# Side-chain replacements in a nanobody against nucleoside 2-deoxyribosyltransferase

The surface covered by this nanobody lay toward the C-terminal end of nucleoside 2-deoxyribosyltransferase. It combined loops, strands and helices, with hydrophobic side chains, exposed backbone and charged residues close together. Every structure here was computed, and every statement about binding was inferred from those models rather than measured.

Target sequence: MSETTSGGAPGTSLVDLSGLRVFVGGPIQYALGHDSFHPPLRDTIQAIVTAVTEAGATVFSAHVVERFGRDTPHFSPEDVSARDLDWMRRCDVFVPVLPADDGGGVMRTDGTHIEMGWASALGRPIVMVTPLPVPAGASHLLRGLPSVADVGGVDLAELRRDGPGELLLRLGKVGRDAVVTP

Starting nanobody sequence: QVQLQESGGGLVQAGGSLRVSCAASGRTSSILTMAWFRQAPGKEREFLAAMSVTQTTKYGDSVRGRFTISRDYAKNSVDLQLDGLRPEDTAVYYCAASTSLKPSTPPESYEYWGQGTQVTVSS

In silico complex, binder last:
């Protein structure tokens, strides 16, 4: 007797992201509270980094390098800018995590929006992790970015509730679609 | 897998109004844009309107000002309000959905399609 139920493949990750380089962004400075980094955003970014890494991708993350803001004051603005631009030039996809703010927009993050501008101008696919529908108070440039750039979206509440599976599926599609580059 | 089901079609007199609705079911988390097309006998499918989860919209030129798209994100549905109807608006009205955030006009940009609902406008 054999256990030949051939549908028994291990189901840890639905997607193989080997070879993909993923830049995960999001607020740092404006996510710091009195004593610590904003716990829901920390948990979300950690879950994303873990899942993407376990799927085989290389991850660039200011949150990890700066230990979720603990080390941020020790980096000069010049160092952060040079590092993040180098990451943008080397990445295959940018994943900004943009939580809602209390005023009908997204949490302030000057740096992440600069990085979105770099990604769009360099032709890097973007997969936003943000409330969907995108808050109506968000900037015209954020809401309109899909009209001028390759932008996908994953609902932040769903990702927090159900895990990053939809994100992994979208990243897998990006890897397959981005094989041909000039 | 996503399934789309249209409703609300029917017979209406010229100058009248009608509201067609489309409900999505299945793996709806992947749907970012929903759209309406129509097809009259012997004609190509025509883009009418699309709305993305970025809350941006696009309308076809022939229906701008007369048709209004709206979405109910909690119900995973999209409606098209058809005002000022004319006999030439007679067609099968199709719901479509895409995994892209961009509200696009070509039919090939949409991965999922409903079966359609007939709208007939009498003179």
């Amino acid at each position: 007797m054999s256990e030949t139920t051939s549908g028994g493949a291990p189901g840890t990750s639905l997607v193989d992201l080997s070879g993909l380089r993923v830049f995960v962004g999001g607020p740092i400075q404006y996510a710091l509270g009195h004593d610590s980094f904003h716990p829901p955003l920390r948990d979300t970014i950690q879950a994303i980094v873990t899942a993407v890494t376990e799927a085989g991708a290389t991850v660039f993350s200011a949150h990890v390098v700066e230990r979720f803001g603990r080390d941020t004051p020790h980096f000069s603005p010049e160092d952060v800018s040079a590092r993040d631009l180098d990451w943008m030039r080397r990445c295959d996809v940018f994943v900004p995590v943009l939580p809602a703010d209390d005023g009908g927009g997204v949490m302030r993050t000057d740096g992440t929006h600069i990085e979105m501008g770099w990604a769009s101008a360099l032709g890097r696919p973007i997969v936003m992790v943000t409330p969907l529908p995108v808050p109506a108070g968000a900037s015209h440039l954020l809401r309109g970015l899909p009209s001028v750039a390759d932008v996908g979206g994953v609902d932040l509440a769903e990702l927090r509730r159900d895990g990053p599976g939809e994100l992994l599926l979208r990243l897998g599609k990006v890897g397959r679609d981005a094989v041909v580059t000039p | 897998q996503v399934q789309l089901q249209e409703s609300g079609g029917g017979l209406v007199q010229a100058g009248g109004s009608l509201r067609v609705s489309c409900a999505a079911s299945g793996r709806t988390s992947s749907i970012l844009t929903m759209a309406w097309f129509r097809q009259a006998p012997g004609k190509e499918r025509e883009f009418l309107a699309a709305m993305s989860v970025t809350q941006t919209t696009k309308y076809g030129d022939s229906v701008r000002g007369r048709f209004t798209i709206s979405r109910d994100y909690a119900k995973n549905s999209v409606d098209l309000q058809l005002d000022g109807l004319r006999p030439e608006d007679t067609a099968v009205y199709y719901c479509a959905a895409s995994t892209s955030l961009k509200p696009s006009t070509p039919p090939e940009s949409y991965e999922y399609w409903g079966q359609g609902t007939q709208v007939t406008v009498s003179s």

Residues are numbered sequentially along each chain, without an antibody numbering scheme. In the starting model, the nanobody's CDR1 loop lay against the target's G153, E158 and R170. CDR2 followed the target loop from L132 to A136 and reached R143, while CDR3 met P146, V151, G152 and R170. Each mutant was made from, and compared with, the best design so far, called the reference.

## R27L

The predicted effect of R27L, in CDR1, was negative. The nanobody's arginine had only grazed the target's L169, yet with leucine the model found no convincing placement for the binder. So faint a contact did not explain the result. The starting design remained the reference.

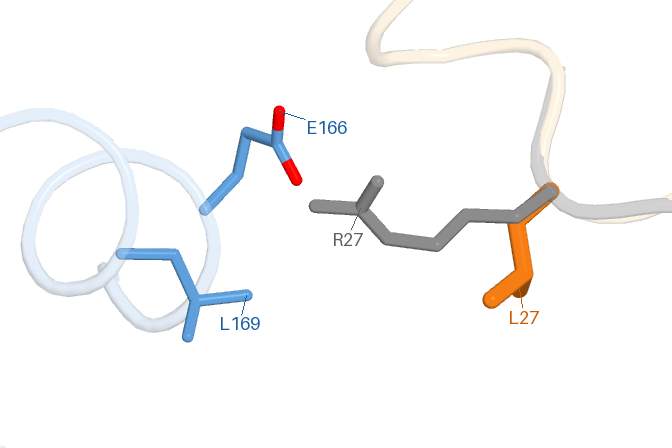
R27L near target residues E166 and L169, with the old side chain in gray, the new one in orange and the target's residues in blue. These views use one predicted model apiece and draw its polar contacts as dashes; the text goes by what most predictions agree on, which may be fewer bonds.

## T56G

T56G, in CDR2, also had a negative predicted effect and was dropped. The threonine had rested against the target's R143, and the glycine mutant could not be docked with confidence. Glycine has no side chain and frees the backbone, so it may have both removed a contact and loosened the loop.

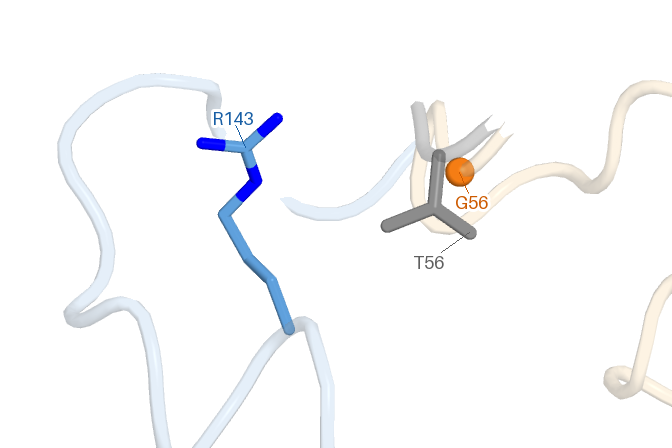
T56G beside the target's R143.

## L32K

For L32K, in CDR1, the prediction was negative, leaving the reference unchanged. Leucine had packed against the target's G153 and R170, whereas lysine gave no reliable pose. An arginine offers a nonpolar stem for packing but ends in a positive charge, which may have made it a poor neighbor for lysine.

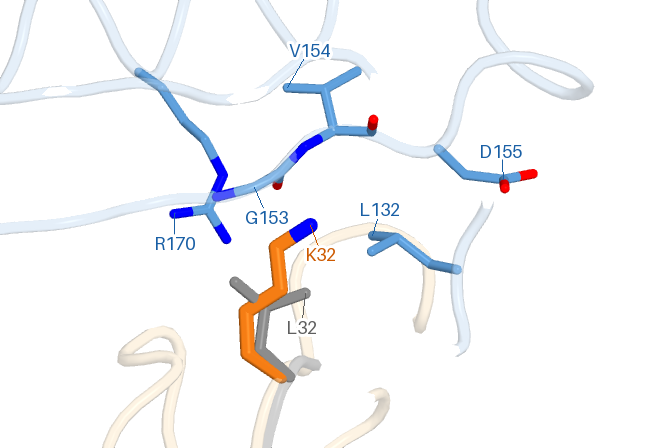
L32K, laid onto the earlier design's pose, with target residues including L132, G153 and R170.

## T54F

The CDR2 replacement T54F had a large positive predicted effect. Threonine had touched the target's V134 and R143 and formed hydrogen bonds with R143. Phenylalanine gave up the side-chain hydrogen bond but kept the one from its backbone, and its packing extended to the target's M128, L132, P146 and V151. Elsewhere, the nanobody's L32 gained contact with the target's G152, and its P103 with the target's S147.

The ring appeared to fill a mostly hydrophobic pocket that threonine was too small to occupy, which would more than repay a lost hydrogen bond. This mutant became the reference.

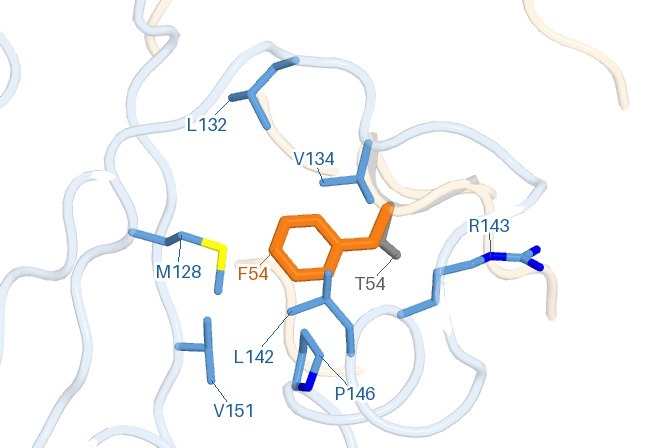
T54F among target residues M128, L132, V134, L142, R143, P146 and V151.

## L101T

With L101T, in CDR3, the predicted effect was positive. Leucine had lain against the target's P146, V151 and G152. Threonine kept the packing on P146 and G152 and formed a hydrogen bond to the backbone of V151, although the nanobody's P103 lost its contact with the target's S147.

The exposed backbone of a strand offers polar partners that a leucine side chain cannot use. Threonine probably suited the spot because it could both pack and bond there. The replacement was carried forward with F54.

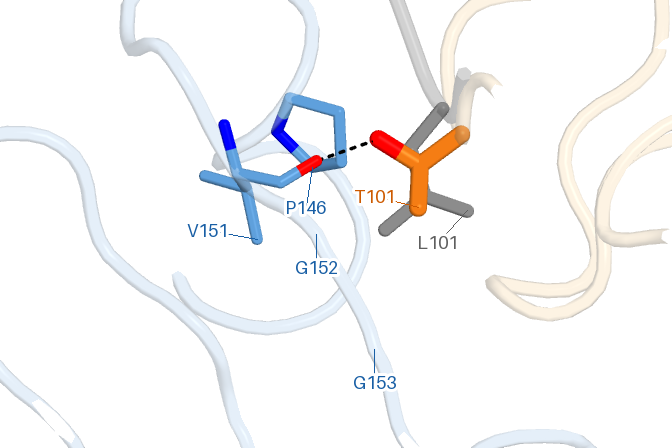
L101T beside target residues P146, V151, G152 and G153.

## F54E and T101D

Combining F54E with T101D produced a strongly negative predicted effect, and neither was kept. The nanobody's F54 had sat among the target's M128, V134, R143, P146 and V151, with its T101 bonded to the V151 backbone. With acids at both positions, no credible complex emerged. Burying charges on a largely nonpolar surface is costly, even with an arginine nearby, but either replacement could have been responsible.

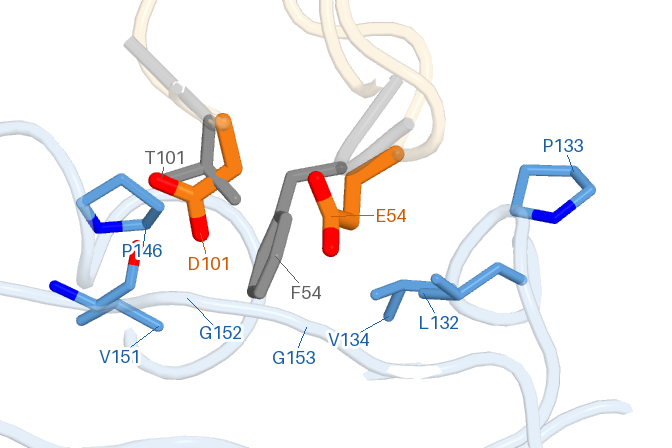
F54E and T101D, laid onto the earlier design's pose, with target residues including V134, P146, V151 and G152.

## R27S and L32A

The pair R27S and L32A was sharply negative in the prediction, so the reference stood. In that reference, the nanobody's R27 now formed a salt bridge with the target's E166, while its L32 packed on G153 and R170. Neither smaller residue held a stable contact. The backbones of the nanobody's S30 and T99 also lost their hydrogen bonds to the target's R170, suggesting that one or both of the larger side chains had helped seat the neighboring loops.

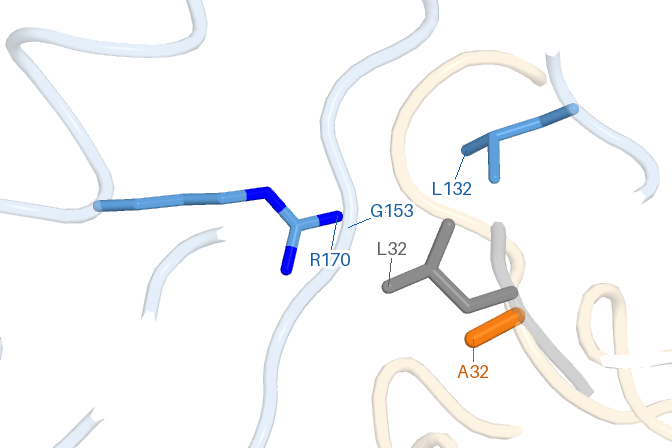
L32A with target residues L132, G153 and R170.

## R27Y and K102R

Together, R27Y in CDR1 and K102R in CDR3 had a positive predicted effect. Tyrosine exchanged the salt bridge with the target's E166 for a hydrogen bond and packing against the same residue. At nanobody position 102, lysine had only brushed the target's P146, whereas arginine formed a hydrogen bond to its backbone.

Tyrosine pairs a broad ring with a hydrogen-bond donor, and arginine's longer reach suits a backbone carbonyl. Either could have supplied the gain, since neither was tested alone. Both joined F54 and T101 in the new reference.

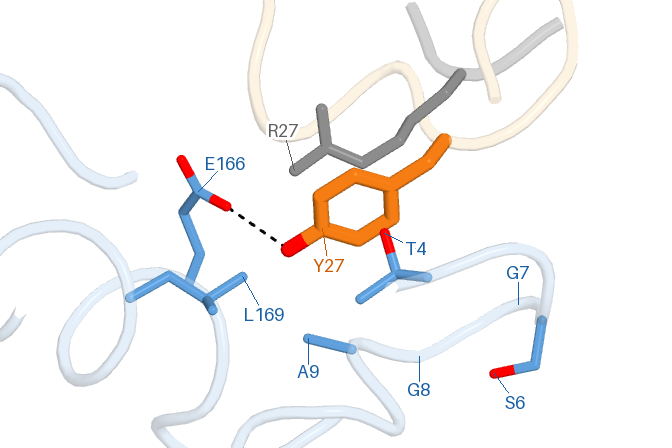
R27Y with target residues including G7, E166 and L169.

## F54T and T101A

The predicted effect was negative when F54T was paired with T101A, and the mutant was set aside. Back at nanobody position 54, threonine bonded to the backbone of the target's R143 and touched V134 and P146, but no longer reached M128 or V151. Alanine at 101 still met the target's P146 and bonded to V151 through its own backbone, while losing the packing on G152. The smaller pocket residue was a likely cause, given the earlier T54F result, though alanine's share was unknown.

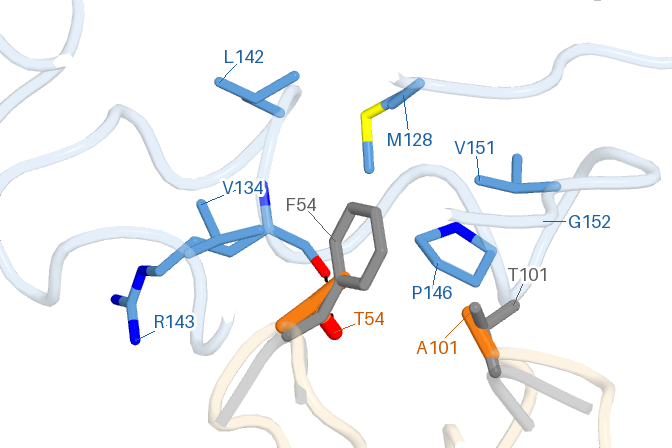
F54T and T101A with target residues including M128, V134, R143, P146, V151 and G152.

## S29Y and T101R

S29Y with T101R gave a large negative predicted effect and was discarded. The nanobody's S29, in CDR1, had formed a hydrogen bond with the target's E158, and its T101 had fitted against P146 and the V151 backbone. The mutant had no dependable pose. Both replacements put a bulky side chain in place of a small one, so crowding at either site was plausible.

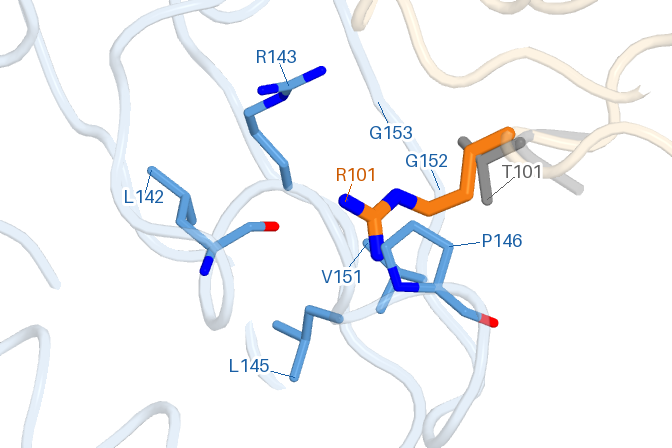
T101R, laid onto the earlier design's pose, with target residues including P146, V151, G152 and G153.

## F54Y

On its own, F54Y had a negative predicted effect. Tyrosine packed against the same target residues as phenylalanine and added a hydrogen bond to the backbone of G152. However, the nanobody's neighboring Q55 lost its packing on the target's A136 and its backbone hydrogen bond to R143.

Making room for the hydroxyl may have shifted CDR2, so that a bond gained in one place cost contacts next door. Phenylalanine stayed in the reference.

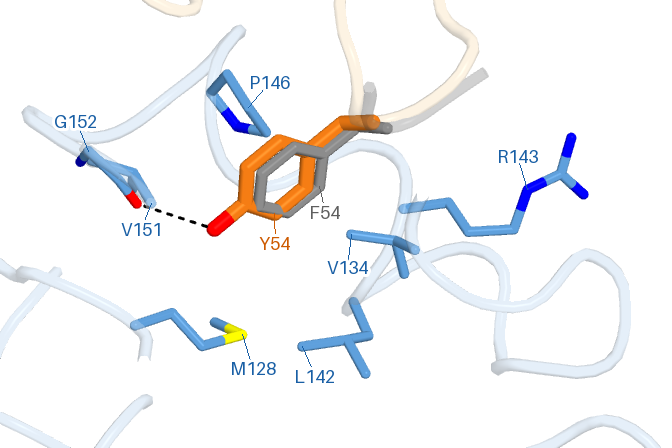
F54Y among target residues including M128, V134, R143, P146, V151 and G152.

## Y27F and L32I

For Y27F together with L32I, the predicted effect was strongly negative, and the reference was retained. The nanobody's Y27 had bonded to the target's E166, and its L32 had lain against G153 and R170. The model could not settle on a placement for the mutant. Phenylalanine lacks the hydroxyl, and isoleucine branches closer to the backbone than leucine, so either modest change might have disturbed CDR1.

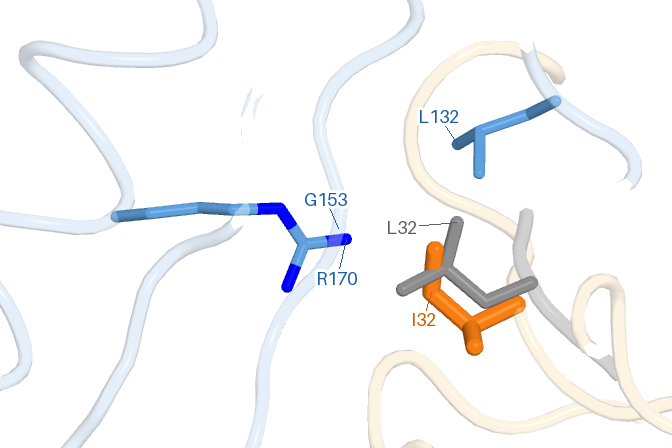
L32I with target residues L132, G153 and R170.

## S29A

S29A was about neutral in its predicted effect. Serine's hydrogen bond to the target's E158 disappeared, and alanine made only glancing contact with E158 and E166. That bond apparently contributed little, perhaps because water could serve E158 equally well. With no clear gain, the reference kept serine.

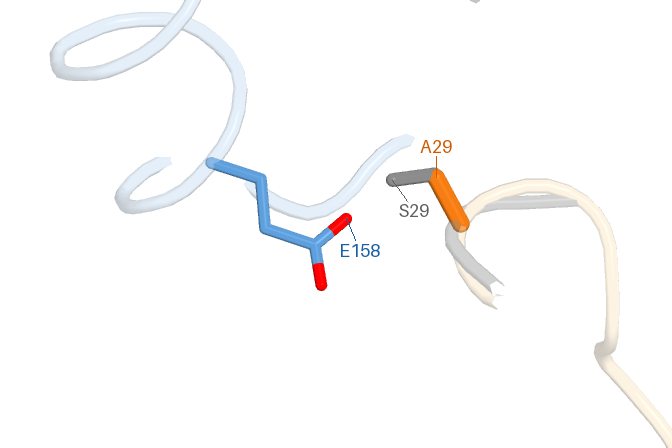
S29A beside the target's E158.

## Y27F and V53Q

A large negative predicted effect followed from Y27F with V53Q, and neither was adopted. Phenylalanine scarcely reached the target's E166, where tyrosine had bonded and packed, and the nanobody's S29 lost its bond to E158. In CDR2, glutamine preserved valine's packing on the target's L132 and its backbone pairing with V134.

The visible losses pointed toward the missing hydroxyl at position 27. Still, Y27F was never tested alone, and polar glutamine may have been a poorer partner for the target's leucine.

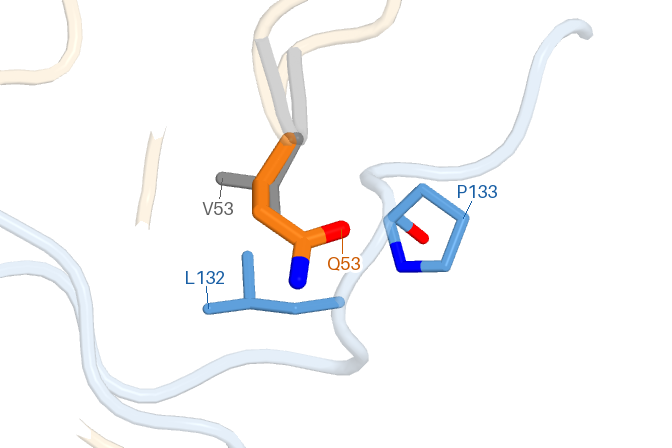
V53Q beside target residues L132 and P133.

## S30K and F54V

The prediction for S30K with F54V was strongly negative, so the reference did not change. The backbone of the nanobody's S30, in CDR1, had bonded to the target's R170, and its F54 had occupied the hydrophobic pocket. No trustworthy pose was found for the mutant. Lysine may have been repelled by R170, and valine may have underfilled the pocket, but the two effects could not be separated.

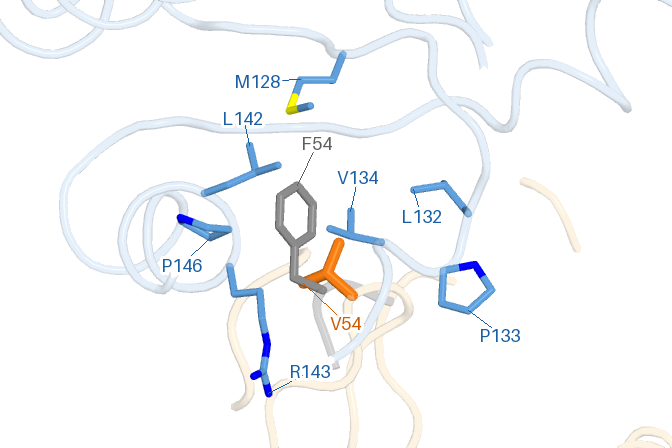
F54V, laid onto the earlier design's pose, with target residues including M128, V134, R143 and P146.

## The resulting design and what the target favors

The best design carried R27Y, T54F, L101T and K102R. It was predicted to be far better than the start, with moderate confidence in its modelled interface.

Final nanobody sequence: QVQLQESGGGLVQAGGSLRVSCAASGYTSSILTMAWFRQAPGKEREFLAAMSVFQTTKYGDSVRGRFTISRDYAKNSVDLQLDGLRPEDTAVYYCAASTSTRPSTPPESYEYWGQGTQVTVSS

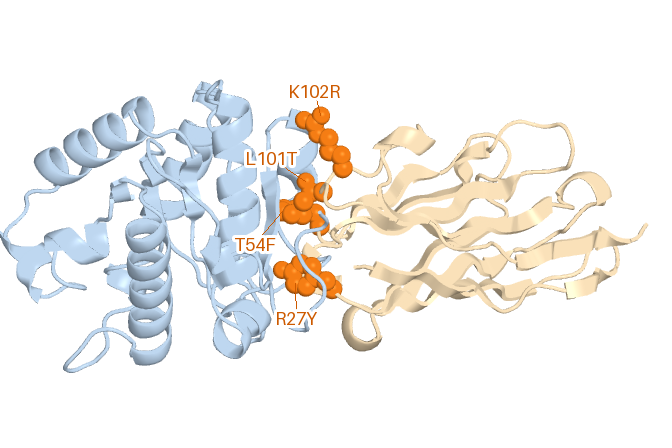
The whole final complex, with the target in pale blue, the nanobody in pale orange and the side chains that differ from the start as orange spheres.

Above all, the predictions favored phenylalanine at nanobody position 54, in the pocket formed by the target's M128, V134, R143, P146 and V151. Both threonine and tyrosine did less well there. Around it, the nanobody's V53 and Q55 bonded to the target's V134 backbone, and T56, against R143, was preferred to glycine. At nanobody position 101, the models favored small, polar threonine beside the target's V151 backbone.

Tyrosine at 27, facing the target's E166, and arginine at 102, reaching the P146 backbone, were favored as a pair. Leucine was best kept at nanobody position 32, against the target's G153 and R170, while position 29 tolerated serine or alanine.

The predictions argued against leucine at 27, lysine at 32 and glycine at 56. Less directly, because the evidence came from paired replacements, they discouraged charges at 30, 54 and 101, bulk at 29, and removal of the hydroxyl from Y27.